The target is a DUF1579 domain-containing protein from Nocardioides: MVDLTALPPGLYRGTVSGEESGDCQCRIEVRRLTEHALSLDYEAVGLDGLQHVEHTIVTSSALHVTAGEFPDVVTFRMSATGQYVADGAPFPMEIHAGWDGGSLTWAWHWAVPGEDLREKSRATTRPVR

The starting antibody Fv, with heavy (HC) and light (LC) chains each numbered sequentially, is: VH: QVQLQESGPGLVKPSETLSLTCTVSGFSVSKNDKHWVRQAPGKGLEWLGVIREGEKTTYNTPFTSRLTISVDTSKNQFSLKLSSVTAADTAVYYCARSKFLAIVHWGQGTLVTVSS VL: EIVLTQSPDFQSVTPKEKVTITCRASQSVSYLLHWYQQKPDQSPKLLIKHASILASGIPSRFSGSGSGTDFTLTINSLEAEDAATYYCQQSNTYPYTFGQGTKLEIK

Computed backbone of the complex, before any changes:
């Protein structure tokens, strides 16, 4: 299981790809908020400028996400199998996050009701300094 | 900038197949959900169907036997074929792109008239 | 199939007035309800996505509210260019469906 509260603060850069995102550059700013929480501020930028924005409060057991597509905050809770599963969303959504000490991955999985959950986007980023 | 542009014949004879192509730019046609929507003259909007990643399709119920939506990744295009057309299929046809379950980009539309 | 019923079907309005259009779904669509504006001889344009989020480039006089089955599009202080037909559309359940439309005309 990933421990996102161990992420070093700072700027992460990389790319995002997948069936829901065009090829974009990705920036993620990680900031320590408290002893138990980080903010993760995500931007995807394509050829025509800003394409996607997310702001996430990361705790030991949950992600509290606001994004341009959400009218309200969506909470994702760590499951027994290691993905963050949306609590109370209108359809299945998951965030699959990974940190290996050098690379941060951030992948959205979702589906409309009645379809299988699929990876829709994956960001792969690295600390800038 | 994302753009979608419909093309194809404006006139189709009854019982024949209506065939349209949507050329896209600013994104890969293999990505997101791509839709066809039509509007009969003076009428409202009618969703026809969608093609998704992996070329998975879902069609509106009245069209399941007549409609085919397909993708050509080498040309960055997706297409509609509607077989056995009648005058009731006369409409403006729009191609469209959705992101996170909202249709955000529409083509300009193309009128197809079904007439003898 | 989810039926979306708009009200009113037609309204003639004076500039600067507040306009309210409703959309009622036959069953819950959560927040997966969107509003489009269509001017004569033009393609539809997204105004509001996910019940209440203003689309890029849309004037702030437009707003949306609701969840579940009852939704409202509001135009605060109508402008002449807002004469158009307005559609709600749900993406909660296949097939996607549109409301029958609301035509606004300027007096």

All structures and binding effects described here are computed predictions, not measurements.

Trial 1. What happens on changing HC Leu101 to His and LC Tyr31 to Gly?

Result: The edits are predicted to destabilize the complex. HC His101 stays against target Phe91 and Trp110 but leaves Val112, and LC Gly31 loses target Pro71. Both new residues form hydrogen bonds to the target backbone, which apparently cannot repay the lost nonpolar contact.

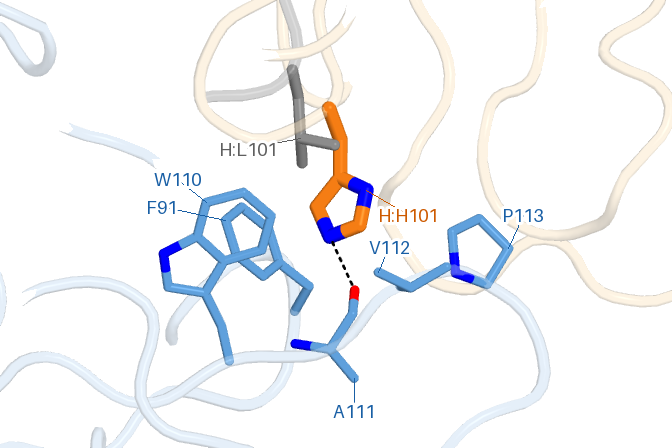
HC Leu101 to His near target Phe91, Trp110 and Val112, with the old side chain gray, the new one orange and target residues blue. The close-ups each come from a single predicted structure, whose polar contacts are dashed; the description keeps to bonds found in a majority of the models.

Trial 2. What is the effect of HC Lys56 to Tyr?

Result: A less stable complex is predicted. The lysine in CDR-H2 grazes target Glu115, whereas tyrosine finds no steady partner. Removing a positive charge near that acid may be the cost.

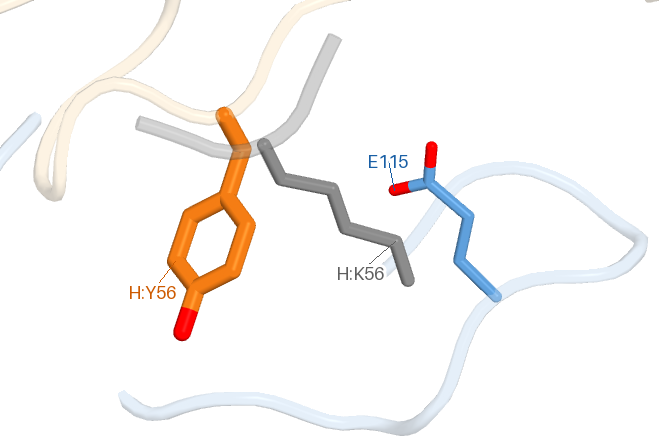
HC Lys56 to Tyr, with target Glu115.

Trial 3. How do HC Asn32 to Asp and HC Leu101 to Tyr fare?

Result: Together they are predicted to destabilize the complex. HC Asn32 hydrogen-bonds with target Glu19 and Glu20; aspartate loses those bonds and sets a negative charge beside Glu20. HC Tyr101 keeps the leucine's partners, so repulsion is the likelier cause, though neither edit is tested alone.

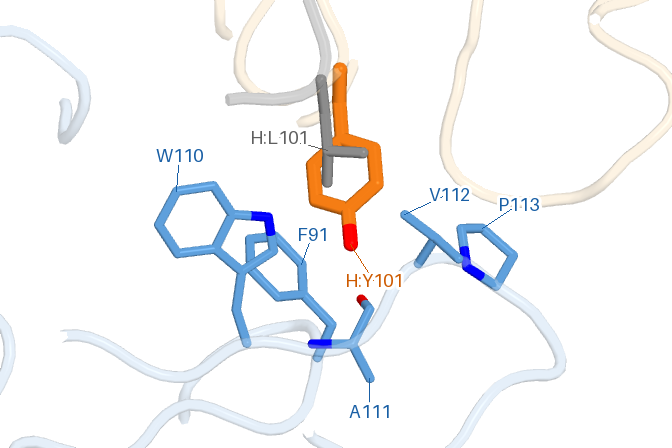
HC Leu101 to Tyr, with target Phe91, Trp110, Val112 and Pro113.

Trial 4. What follows from HC Phe100 to Leu with LC Ser30 to Tyr?

Result: The pair is predicted to destabilize the complex greatly. Beforehand, HC Phe100 in CDR-H3 nestles among target Glu69, Phe70, Phe91, Met93 and Trp110, and LC Ser30 meets target Pro90. The variant cannot be placed reliably, so its contacts are unknown. Leucine may underfill the aromatic pocket, or tyrosine may crowd the proline.

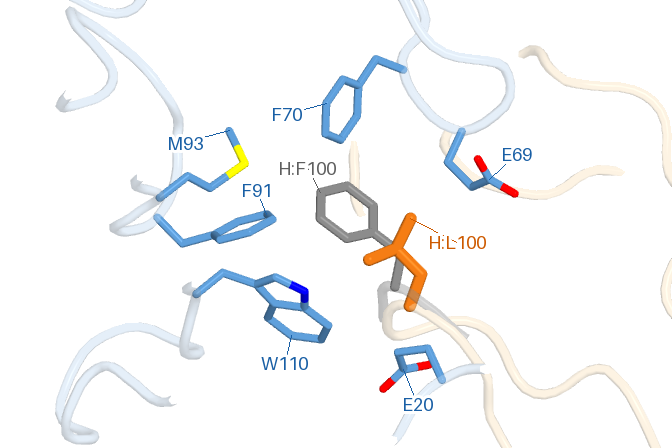
HC Phe100 to Leu, with target Phe70, Phe91, Met93 and Trp110.

Trial 5. What does LC Leu32 to Val do?

Result: Predicted stability is about the same, and the edit is not kept. Valine still reaches target Pro90 and Phe91, suggesting that a smaller nonpolar side chain suffices.

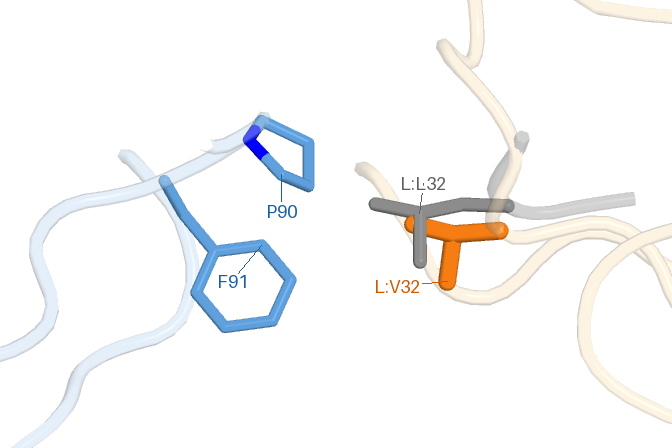
LC Leu32 to Val, with target Pro90 and Phe91.

Trial 6. How does the complex respond to HC Asp33 to Glu and HC Gly54 to Thr?

Result: The edits are predicted to stabilize it, and both enter the best design so far. HC Asp33 sits close to the like charge of target Glu20, while glutamate only brushes Glu20 and Val112. HC Thr54 rests against target Arg118, where glycine had no steady contact, and neighboring HC Glu53 gains a salt bridge to target Lys120. Eased repulsion and added contact could both contribute.

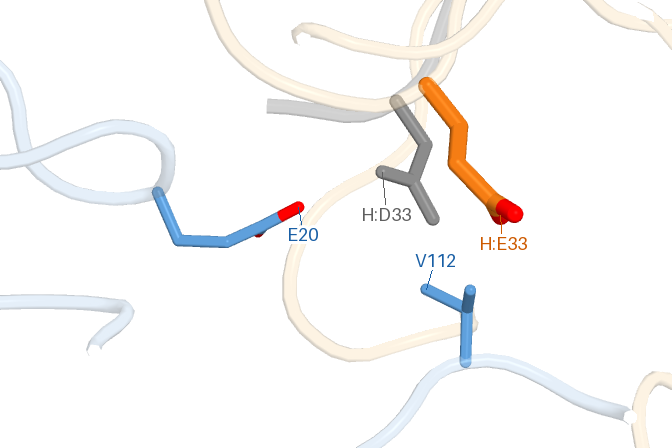
HC Asp33 to Glu, with target Glu20 and Val112.

Trial 7. What comes of LC Tyr31 to Phe and LC Ser52 to Tyr?

Result: Relative to the best design so far, they are predicted to destabilize the complex. LC Tyr31 spans target Pro71 and Pro90, but phenylalanine holds only Pro71, which LC Tyr52 now also leans on. The hydroxyl at LC position 31 may help seat the ring, or the added bulk at 52 may be unwelcome.

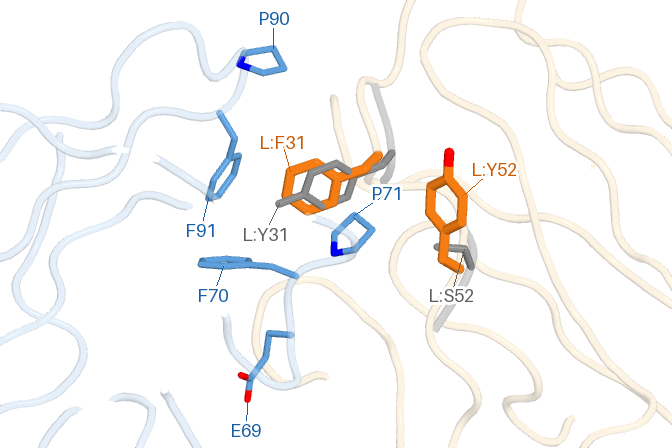
LC Tyr31 to Phe and LC Ser52 to Tyr, with target Pro71 and Pro90.

Trial 8. What happens with LC Asn92 to Leu and LC Tyr96 to Trp?

Result: Predicted stability hardly moves, so the pair is set aside. In CDR-L3, LC Leu92 skims target Pro90 as well as the Pro113 that asparagine grazed. Neither aromatic residue at LC position 96 steadily engages the target.

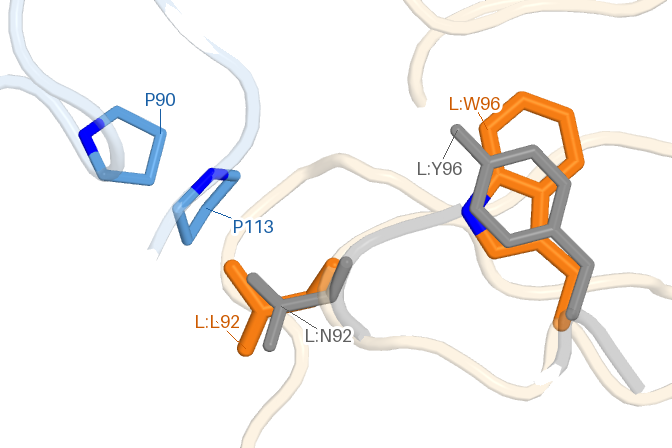
LC Asn92 to Leu and LC Tyr96 to Trp, with target Pro90 and Pro113.

Trial 9. What about LC Asn92 to Leu alone?

Result: This edit is predicted to stabilize the complex and is carried forward. Its contacts with target Pro90 and Pro113 remain light, but a nonpolar side chain plausibly suits these rings better than an amide. HC Glu33 also settles against target Val112. The comparison suggests that LC Trp96 cancels the benefit in the previous trial.

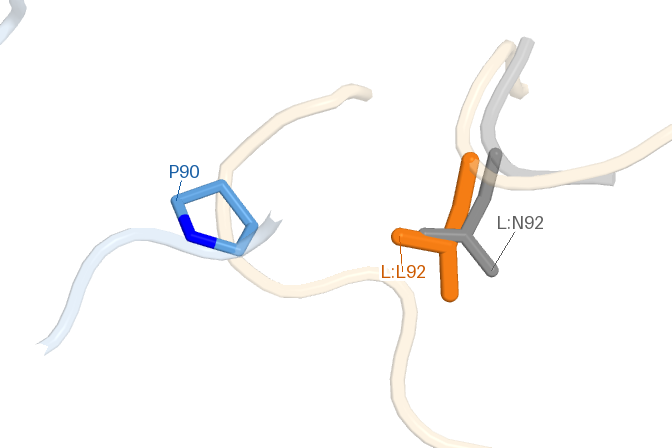
LC Asn92 to Leu, with target Pro90.

Trial 10. How do HC Lys56 to Met and LC Leu92 to Glu fare?

Result: Destabilization is predicted. The same faint contacts persist, with target Glu115 for the HC residue and target Pro90 and Pro113 for the LC residue, so they do not explain it. Losing a charge near the acid, or adding one near the prolines, may matter.

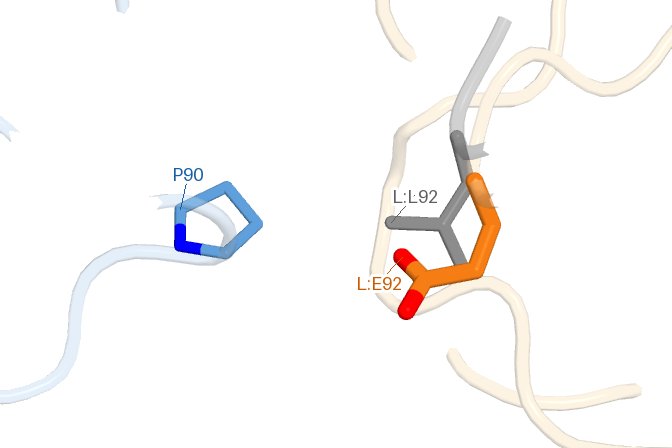
LC Leu92 to Glu, with target Pro90.

Trial 11. What is the effect of LC Ser52 to His?

Result: Histidine is predicted to destabilize the complex. It lies against target Pro71, which serine only grazes, and HC Lys31 gains a salt bridge to target Asp23. These gains do not explain the outcome, though this CDR-L2 position may tolerate bulky rings poorly.

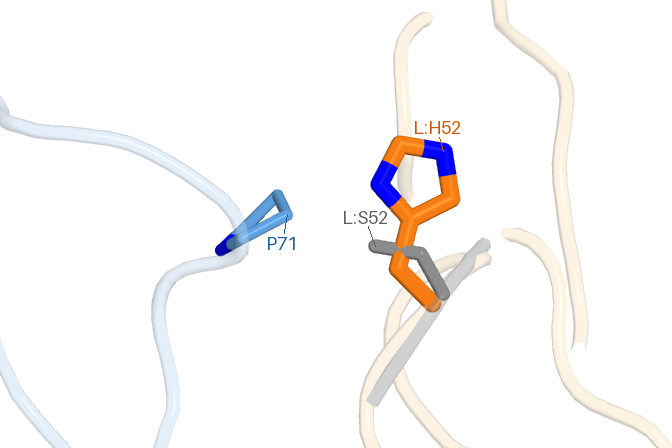
LC Ser52 to His, with target Pro71.

Trial 12. What follows from LC Ser52 to Gly with LC Tyr94 to Asn?

Result: The complex is predicted to be about as stable, and neither edit is kept. LC Gly52 gives up a faint touch on target Pro71. LC Asn94 replaces the ring's contact with target Pro113 by a hydrogen bond to its backbone, possibly an even trade.

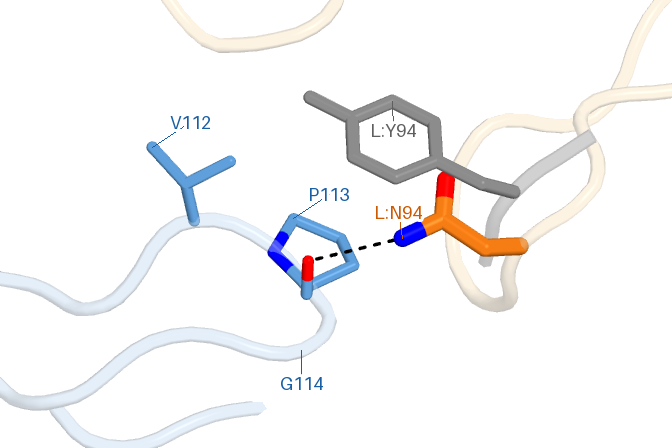
LC Tyr94 to Asn, with target Val112, Pro113 and Gly114.

Trial 13. What does LC Val29 to Ile do?

Result: It leaves predicted stability essentially unchanged and is dropped. Neither side chain has a steady contact with the target, which fits a neutral outcome.

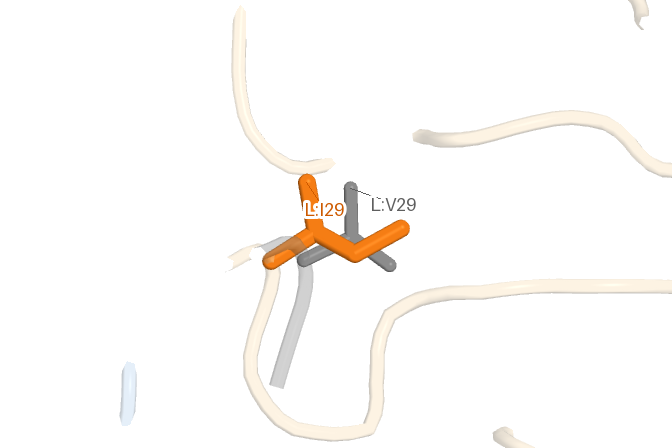
LC Val29 to Ile, with no target residue near enough to draw.

Trial 14. What comes of HC Glu53 to Asp and LC Tyr31 to Asn?

Result: They are predicted to destabilize the complex severely. The shorter HC Asp53 switches its salt bridge from target Lys120 to Arg118. LC Asn31 loses target Pro71 and scarcely reaches Pro90, while HC Lys31 loses hydrogen bonds to the target backbone. Either edit could be responsible.

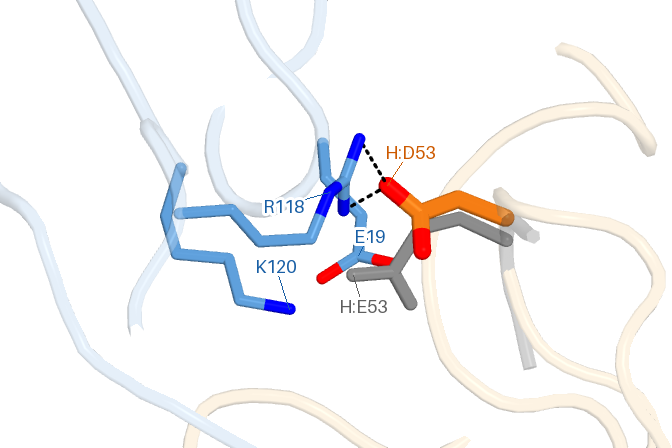
HC Glu53 to Asp, with target Glu19, Arg118 and Lys120.

Trial 15. How does the complex respond to HC Thr54 to Tyr and LC Tyr31 to Asp?

Result: A large destabilization is predicted. HC Tyr54 loses the threonine's contact with target Arg118, and the bridge from HC Glu53 to target Lys120 disappears. LC Asp31 keeps target Pro90 but not Pro71. A small acid probably replaces a ring poorly between prolines, though the two effects are not separated.

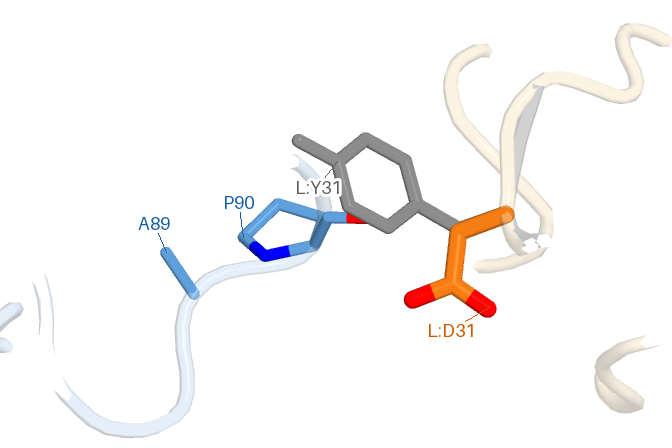
LC Tyr31 to Asp, with target Ala89 and Pro90 and the old binder laid onto the new pose.

Trial 16. What happens with HC Arg52 to Ser and LC Thr93 to Glu?

Result: The pair is predicted to stabilize the complex and is kept. The salt bridge from HC Arg52 to target Glu115 gives way to hydrogen bonds from HC Ser52 and Thr54. HC Lys56 bonds to the backbone of target Gly114 and HC Lys99 pairs with target Glu20, although CDR-H1 loses some contacts. LC Glu93, like threonine, only brushes target Pro113. Serine may let CDR-H2 settle closer, but neither edit can be credited alone.

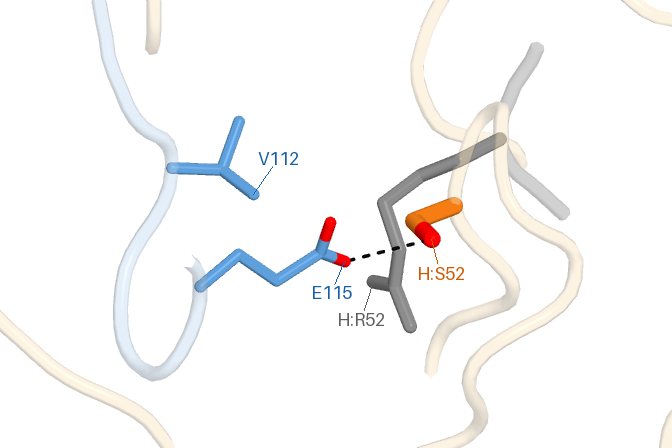
HC Arg52 to Ser, with target Val112 and Glu115.

The best design overall carries HC Asp33 to Glu, HC Arg52 to Ser, HC Gly54 to Thr, LC Asn92 to Leu and LC Thr93 to Glu. It is confidently modelled and predicted to form a far more stable complex than the start: VH: QVQLQESGPGLVKPSETLSLTCTVSGFSVSKNEKHWVRQAPGKGLEWLGVISETEKTTYNTPFTSRLTISVDTSKNQFSLKLSSVTAADTAVYYCARSKFLAIVHWGQGTLVTVSS VL: EIVLTQSPDFQSVTPKEKVTITCRASQSVSYLLHWYQQKPDQSPKLLIKHASILASGIPSRFSGSGSGTDFTLTINSLEAEDAATYYCQQSLEYPYTFGQGTKLEIK

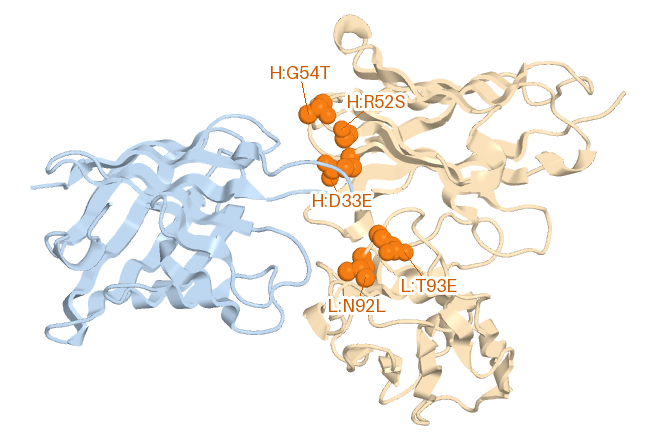
The final complex, with the target pale blue, the binder pale orange and side chains that differ from the start as orange spheres.

Against this target, the predictions favor a nonpolar center: aromatic HC Phe100 among target Phe70, Phe91, Met93 and Trp110, with HC Leu101 alongside. Around the target's prolines they favor LC Tyr31, leucine or valine at LC 32, and LC Leu92, the only gain traced to a single edit.

At the charged rim, they favor small hydroxyl side chains at HC 52 and 54 and lysine at HC 56 near target Glu115, glutamate at HC 33 against target Val112, and HC Glu53 opposite target Lys120. Basic HC Arg97 and Lys99 meet target Glu20.

The predictions argue against a bulky ring at LC 52 and against replacing HC Lys56 with an uncharged residue. On the less certain evidence of paired edits, they also disfavor shrinking HC Phe100 or LC Tyr31, a large ring at HC 54, and an acid at HC 32 or LC 92.